Nanobody against a Prevotellaceae helix-turn-helix regulator: the interface, mutation by mutation

The target is a helix-turn-helix transcriptional regulator from Prevotellaceae, possibly one domain of a longer protein. The binder is a nanobody.

Target sequence: MSDEDWKELADTVEKTIPNFIPRLKNKLNDKDYQICLLIRLGFTTSLIARLLGLSDAAISKSRKTMLKKLCGKIGKPKDFDKYVLQIQ
Starting nanobody: QVQLVESGGGLVQPGGRLRLSCAASGFTSKILQMQWYRQSPGTERELVAAIASISTYTDYGDSVKGRFTISRDNAKTTVYLEMNSLKPEDTATYYCSAKVAITQYWGRGTQVTVSS

Computed backbone of the complex, before any changes:
């Protein structure tokens, strides 16, 4: 995806969901924040991996790591997806 | 007014083939991806196939990989699901879906029945 595509997606989510910035953007590196944007936009794990040029395993590991870092929980990658989808 | 209209469902024998179509109209904002879901009575909707509009990348549910193909008409906002080697367990109502930003739109569905 181009830098302009990423800017458009981020602008849309951040304007629609103001808590995305303080809960995620301010706490994550750019790659992990991009994963969160795509989760919030409803992309499947496999599409996220292909769009970012990463493996499915790398995406799953990042989601588990973010769950522990941001929510203080050890769990499955989809538990992190649930957290991201609830942010308003 | 936004509309997704599925067509191409029907009754087919095991091992048969069907092609579903989904025509999108009335969208004024960019569609980010289009998807096919299916649902049998008493079950949750499950993802069958997805195509990202900002790329050519596709994804499939495990039970349909290698048998189903999602594609898009470049000249029109139409998405297809080519279903081959159909099995009785593929029997379901098939729904088209479009994602515009965080909003998901749904069609009314088309019935696919695979039976002898």
């Amino acid at each position: 995806m181009s830098d302009e595509d990423w800017k458009e997606l981020a602008d849309t989510v951040e304007k629609t969901i103001p808590n995305f910035i303080p809960r995620l953007k301010n706490k994550l590196n750019d790659k992990d924040y991009q994963i969160c944007l795509l989760i919030r936009l409803g992309f499947t794990t496999s599409l996220i991996a292909r769009l970012l040029g990463l493996s499915d395993a790398a995406i799953s590991k990042s989601r588990k790591t973010m769950l522990k870092k941001l929510c203080g929980k050890i769990g499955k990658p989809k538990d992190f997806d649930k957290y991201v989808l609830q942010i308003q | 007014q936004v509309q997704l209209v599925e067509s191409g469902g029907g009754l087919v024998q095991p091992g048969g083939r069907l092609r579903l179509s989904c025509a999108a109209s009335g969208f004024t904002s960019k569609i980010l991806q289009m998807q096919w879901y299916r649902q049998s009575p008493g079950t949750e909707r499950e993802l069958v196939a997805a195509i990202a509009s900002i790329s050519t990348y596709t994804d499939y549910g495990d039970s349909v990989k290698g048998r189903f193909t999602i594609s898009r008409d470049n000249a029109k906002t139409t998405v297809y699901l080519e279903m081959n080697s159909l099995k009785p367990e593929d029997t379901a109502t098939y729904y088209c879906s479009a994602k515009v930003a965080i909003t998901q739109y749904w069609g009314r569905g088309t019935q696919v029945t695979v039976s002898s």

Numbering runs sequentially along each chain, so nanobody numbers won't match the usual antibody schemes. Nothing here was measured: the structures are modelled, and every reported effect rests on how a structure prediction model scored the interface.

The site combines helix residues (among them Leu9, Thr16, Leu41, Leu47, Arg50 and Leu51) with loop residues (Met1, Ile17, Gly42, Phe43 and Thr44). It is largely greasy, with charge at Asp5, Glu8, Arg40 and Arg50. In the starting nanobody, CDR1 places Leu32 against target Leu9 and Leu41, and Gln33 against Phe43, with a side-chain hydrogen bond to the backbone of Gly42. In CDR2, Ile54 touches Met1, Tyr57 lies on Arg50 and Leu51, the backbone of Thr58 hydrogen-bonds to Arg50, and Asp59 hydrogen-bonds to Thr44 beside Ser46 and Leu47. In CDR3, Ile102 sits against Thr16 and Ile17.

Each design below changes the current lead, meaning the best design so far.

1. The first design tested L32T/Q33R in CDR1, and the result was predicted to be a far looser binder than the current lead, which stayed in place. Leu32 had covered target Leu9 and Leu41, while Gln33 had met Phe43 and Gly42. Neither replacement could be placed reliably in the model. My inference is that a smaller, polar threonine suits the two target leucines poorly.

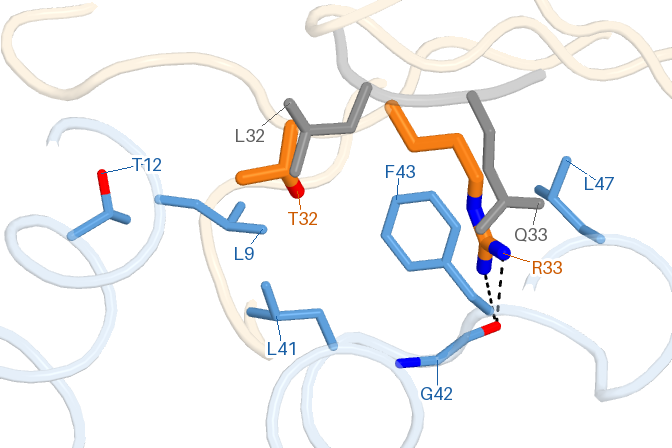
Close-up of L32T and Q33R near target Leu9, Leu41, Gly42 and Phe43, with the old side chains gray, the new ones orange and the target's residues blue. In every panel, a dashed line is a polar contact in that particular model; the text goes by what most predictions agree on, which may be fewer bonds.

2. Swapped into the current lead, Y57A/A101M was predicted to leave binding about the same, so the lead didn't change. In CDR2, Ala57 kept contact with target Leu51 but lost Arg50. In CDR3, Met101 gained contact with Thr12, Val13 and Leu41, which Ala101 had at most grazed. Ile102, however, lost Thr16 and Ile17. The gains and losses may simply have offset each other.

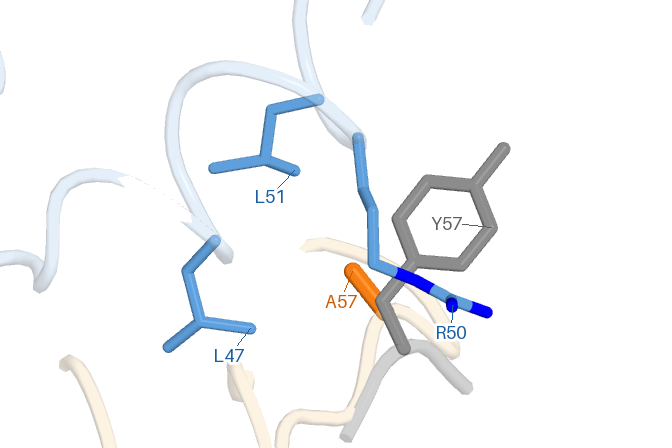
Close-up of Y57A beside target Leu47, Arg50 and Leu51.

3. This design modelled L32W/A50Y/K99Q, one mutation in each CDR, and it appeared to impair predicted binding plainly. The lead was kept. Leu32 had been against target Leu9 and Leu41, Ala50 had lightly touched Leu47, and Lys99 had lightly touched Leu41 and Gly42. None of the new side chains had a trustworthy position. The added bulk at 32 and 50 may have been hard to fit, but the model can't settle that.

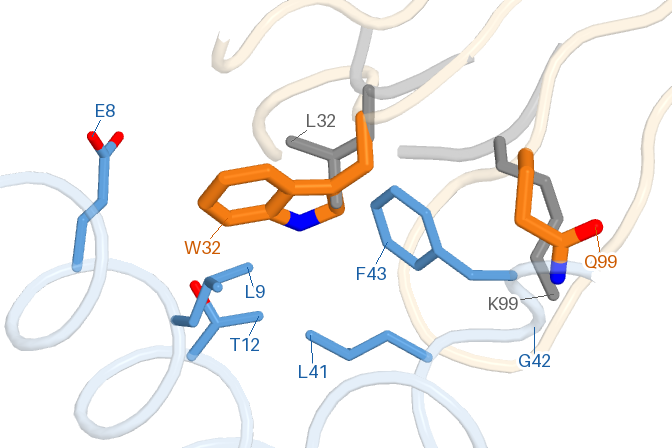
Close-up of L32W and K99Q around target Leu9, Leu41, Gly42 and Phe43.

4. I54T/D59E and predicted binding to the target: the direction was sharply downward, and the lead stood. Both sites are in CDR2. Ile54 had rested on target Met1, and Asp59 had hydrogen-bonded to Thr44 while touching Ser46 and Leu47. The new residues had no dependable placement, so there are no contacts to explain the drop. Threonine's lower greasiness next to Met1 is one possible factor.

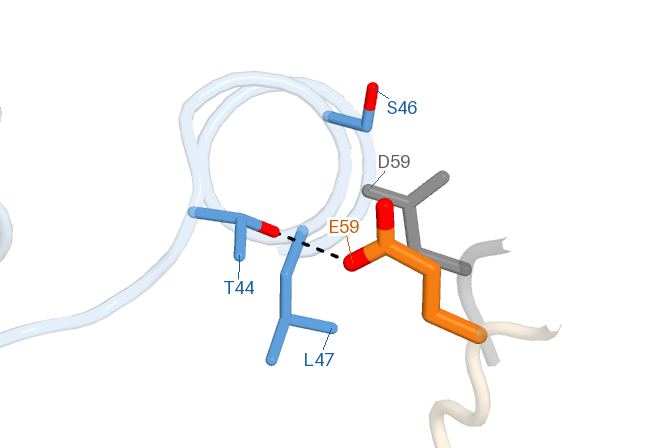
Close-up of D59E by target Thr44, Ser46 and Leu47.

5. Predicted binding by the L32G/A50F/T58V variant trailed that of the current lead, which was retained. Leu32 had covered target Leu9 and Leu41, Ala50 had been lightly against Leu47, and Thr58 had used its backbone to hydrogen-bond to Arg50. All three replacements were poorly resolved in the model. Glycine has no side chain to cover the target leucines, which probably hurt, though the three mutations can't be separated.

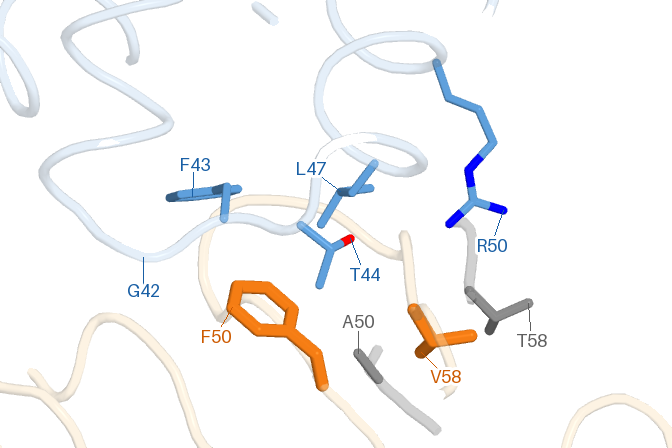
Close-up of A50F and T58V near target Phe43, Thr44, Leu47 and Arg50.

6. For Y57V/K99R, predicted affinity improved over the current lead, and this design took its place. In CDR2, Val57 kept target Arg50 and Leu51 and added Leu47. In CDR3, Arg99 packed against Gly42 and hydrogen-bonded through its side chain to that residue's backbone, where Lys99 had made only light contact. Leu32 also reached Phe43. A compact, greasy valine plausibly suits Leu47 and Leu51, but the two mutations weren't tested apart.

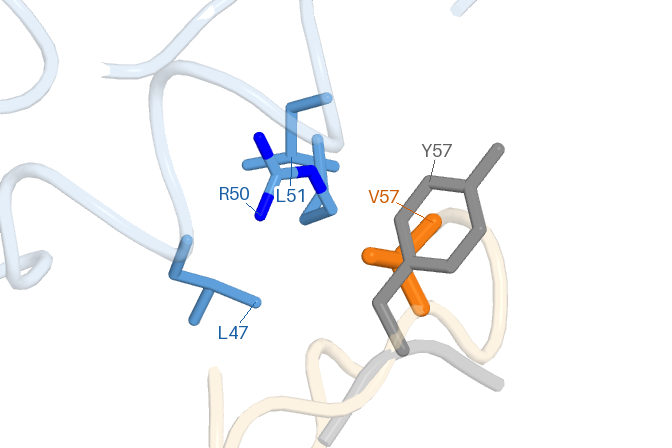
Close-up of Y57V beside target Leu47, Arg50 and Leu51.

7. Next up was A52V/I54F, both in CDR2, and the resulting nanobody was predicted to be a tighter binder than the current lead. It became the new lead. Ala52 had only skimmed target Phe43, Leu47 and Leu51, whereas Val52 packed firmly on all three. Phe54 kept Met1 and added Phe43, while Val57 lost Leu47. The likely reason is that larger greasy side chains covered more of a greasy patch.

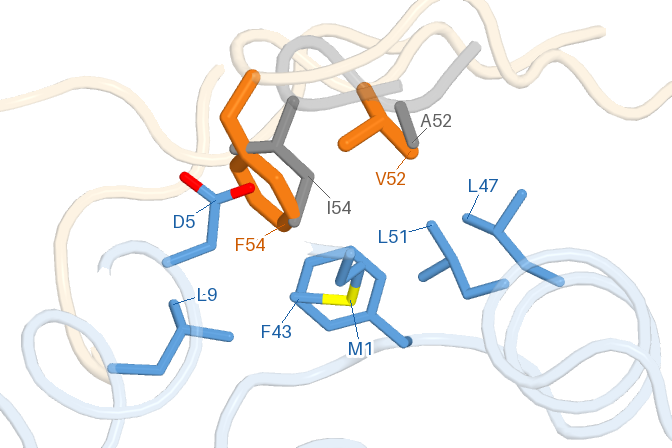
Close-up of A52V and I54F with target Met1, Phe43, Leu47 and Leu51.

8. Swapped into the current lead, F54P/R99G was predicted to impair binding severely, and the lead remained. Phe54 had covered target Met1 and Phe43, but Pro54 only grazed Asp5. Arg99 had packed on Gly42, and Gly99 held nothing steadily. Asp59 gained Arg50 while Val57 lost it. Losing two contacting side chains at once probably explains the fall, without showing which mattered more.

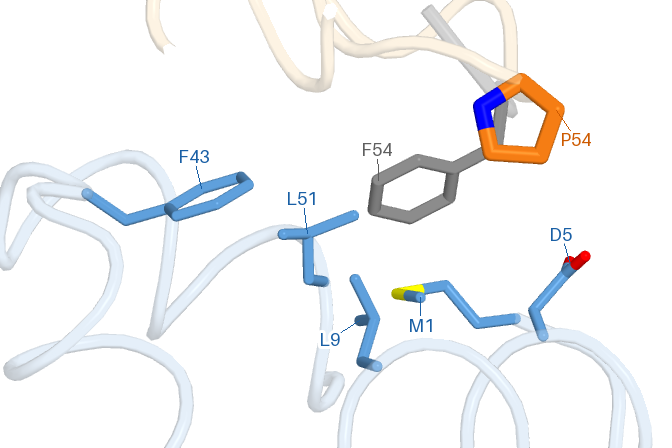
Close-up of F54P near target Met1, Asp5, Leu9 and Phe43.

9. This design modelled S55T/T56G/A101G, and it appeared to enhance predicted binding, so it was carried forward. In CDR2, Thr55 packed on target Leu51, which Ser55 had only brushed, and residue 56 had no steady contact before or after. In CDR3, Gly101 kept Ala101's faint touch on Thr12 and Leu41. Elsewhere, Phe54 gained Asp5 but lost Phe43, Gln33 lost its hydrogen bond to Gly42, and Val57 lost Arg50. On balance, these contacts don't account for the gain.

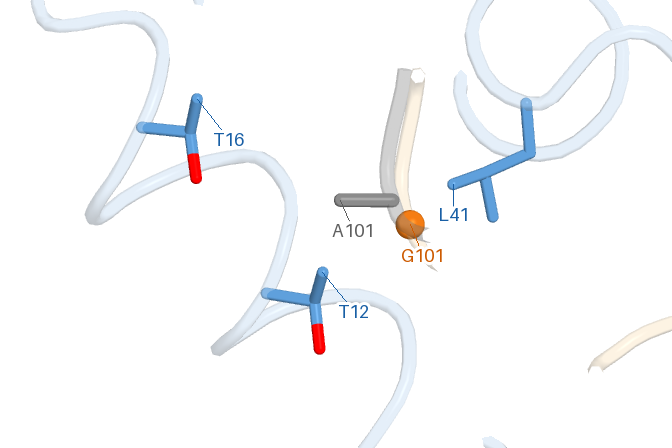
Close-up of A101G near target Thr12, Thr16 and Leu41.

10. Q33L/S53T/T58I and predicted binding to the target: the direction was upward, giving a new lead. In CDR1, Leu33 stayed on target Phe43, as Gln33 had. In CDR2, residue 53 touched nothing steadily before or after, and Ile58 gave up the backbone hydrogen bond to Arg50 for light contact with Leu47 and Arg50. Lys30 no longer packed on Glu8. Leucine may simply be a better match than glutamine for greasy Phe43, though the mutations came together.

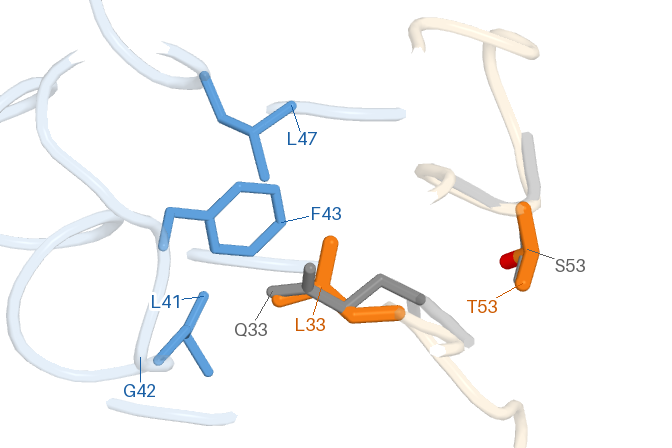
Close-up of Q33L and S53T around target Leu41, Gly42, Phe43 and Leu47.

11. Predicted binding by the L32I/F54V/D59N variant trailed that of the current lead by a wide margin, and the lead was kept. Ile32 held target Leu9 and Leu41 and added Phe43. In CDR2, Phe54 had covered Met1, Asp5, Leu9 and Phe43, but Val54 kept only Asp5. Asp59 had hydrogen-bonded to Ser46 and formed a salt bridge with Arg50; Asn59 merely packed on Ser46, Leu47 and Arg50. The smaller side chain at 54 and the lost charge at 59 are both plausible causes.

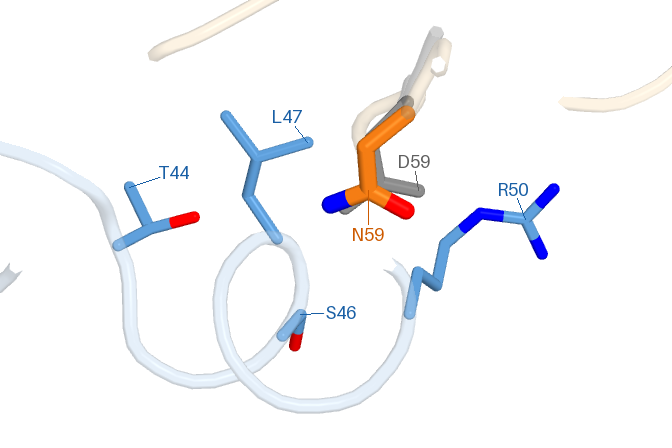
Close-up of D59N beside target Ser46, Leu47 and Arg50.

12. For L33M/D59N, predicted affinity diminished plainly versus the current lead, which stayed. Met33 in CDR1 kept Leu33's contact with target Phe43. In CDR2, Asn59 still packed on Arg50 but lost both the salt bridge to it and the hydrogen bond to Ser46. Since contact at 33 was retained, the missing negative charge opposite Arg50 is the likelier cause.

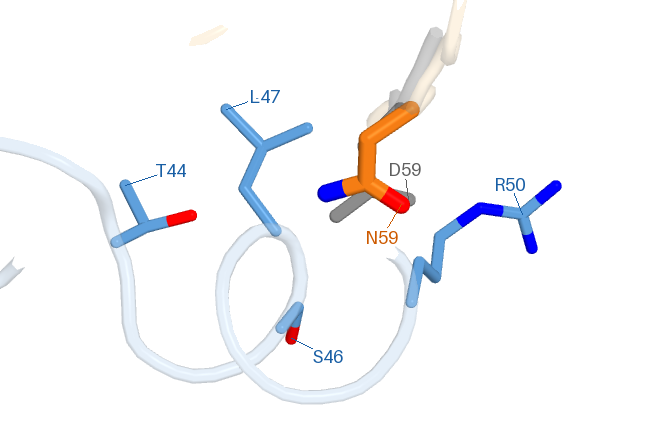
Close-up of D59N with target Thr44, Ser46, Leu47 and Arg50.

13. The mutations K30P/I58T/I102T were evaluated together, and the resulting nanobody was predicted to be a looser binder than the current lead, which held. In CDR1, Lys30 had formed a salt bridge with target Glu8, and Pro30 only grazed it. In CDR2, Thr58 restored the backbone hydrogen bond to Arg50. In CDR3, Ile102 had packed on Thr16, Ile17 and Arg40, but Thr102 touched them only lightly. Proline carries no charge to pair with Glu8, which may be part of the loss.

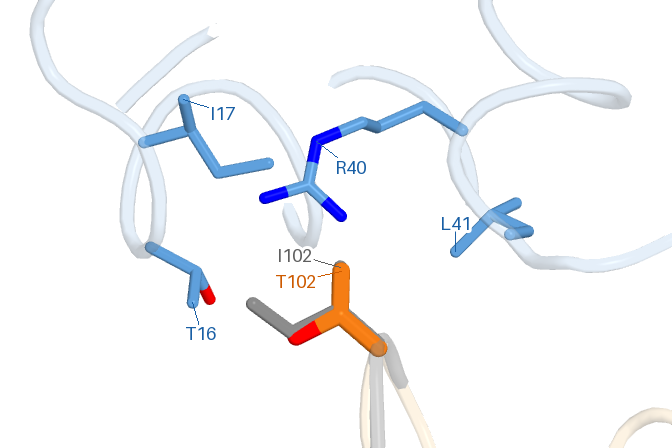
Close-up of I102T near target Thr16, Ile17, Arg40 and Leu41.

14. Swapped into the current lead, L33R/F54R/I102T was predicted to impair binding strongly, so the lead didn't move. Arg33 kept target Phe43 and added side-chain hydrogen bonds to the backbone of Leu41 and Gly42. Arg54 formed salt bridges with Asp5 and Glu8 but gave up Met1, Leu9 and Phe43. Thr102 lost Thr16 and only skimmed Ile17 and Arg40. The new polar contacts apparently didn't make up for the lost greasy ones.

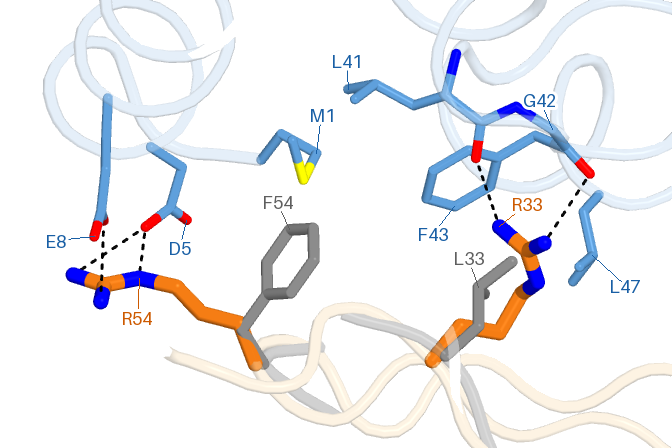
Close-up of L33R and F54R with target Met1, Asp5, Glu8, Gly42 and Phe43.

15. This design modelled A50L/G101A/I102Y, and it appeared to impair predicted binding severely; the lead was retained. Leu50 in CDR2 touched target Leu47 as lightly as Ala50 had. In CDR3, Ala101 made only faint contacts, while Tyr102 kept Thr16, Ile17 and Arg40, added Leu41 and hydrogen-bonded to the backbone of Arg40. Elsewhere, Asp59 lost its hydrogen bond to Ser46 and Arg99 lost Gly42. Tyrosine's extra size may have disturbed its neighbors, but the contacts don't prove it.

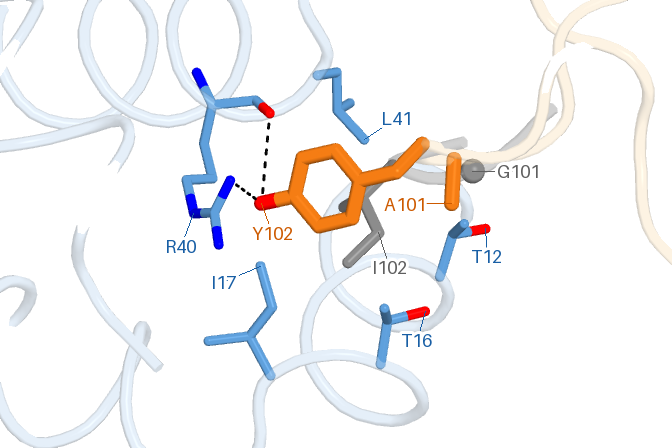
Close-up of G101A and I102Y around target Thr12, Thr16, Ile17, Arg40 and Leu41.

16. I58F/D59E/R99K and predicted binding to the target: the direction was plainly downward, and the lead stood. In CDR2, Phe58 made a backbone hydrogen bond to target Arg50. Glu59 swapped Asp59's hydrogen bond to Ser46 and salt bridge with Arg50 for contacts with Thr44 and Leu47. In CDR3, Lys99 only brushed Leu41 and Gly42, where Arg99 had packed on Gly42. Glutamate has the same charge but a longer side chain, which may not suit this spot.

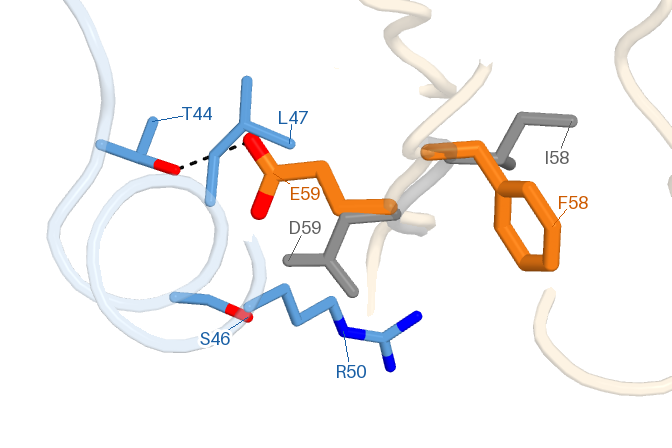
Close-up of I58F and D59E beside target Thr44, Ser46, Leu47 and Arg50.

The best design overall was the one from paragraph 10, predicted to be far better than the starting nanobody: QVQLVESGGGLVQPGGRLRLSCAASGFTSKILLMQWYRQSPGTERELVAAIVTFTGVIDYGDSVKGRFTISRDNAKTTVYLEMNSLKPEDTATYYCSARVGITQYWGRGTQVTVSS

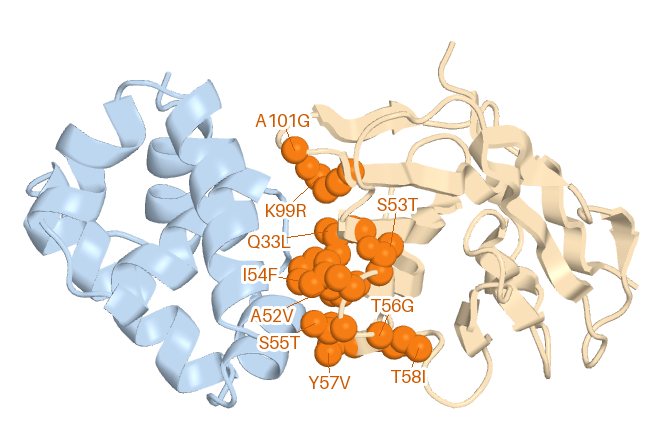
The whole final complex, with the target pale blue, the nanobody pale orange and the side chains that differ from the start shown as orange spheres.

What this target wants from a binder, as far as the predictions go:

The center is greasy. The predictions favor leucine at 32, against target Leu9 and Leu41, since every design that replaced it scored worse, though always alongside other mutations. At 33, leucine facing Phe43 is favored, and arginine appeared only in designs that fell far. Position 54 wants a large aromatic: phenylalanine reaches Met1, Asp5, Leu9 and Phe43, while threonine, proline, valine and arginine all came with large predicted losses. Valine at 52 and 57 fits the patch around Leu47 and Leu51.

Charge matters at the edges. Aspartate at 59 pairs with Arg50, and neither asparagine nor glutamate held up in any design. Arginine at 99, next to Gly42, was favored over lysine, glutamine and glycine, and lysine at 30 can pair with Glu8.

In CDR3, isoleucine at 102 suits Thr16, Ile17 and Arg40 better than threonine or tyrosine did in the designs tried. Keep 50 small, since tyrosine, phenylalanine and leucine there all came with losses. Position 58 is less clear: isoleucine arrived with a gain, but its backbone hydrogen bond to Arg50 doesn't track with better predictions.

Avoid trading greasy contacts for polar ones in the center, and avoid removing the charge opposite Arg50. Most mutations were tested in groups, so treat the single-position lessons as leanings.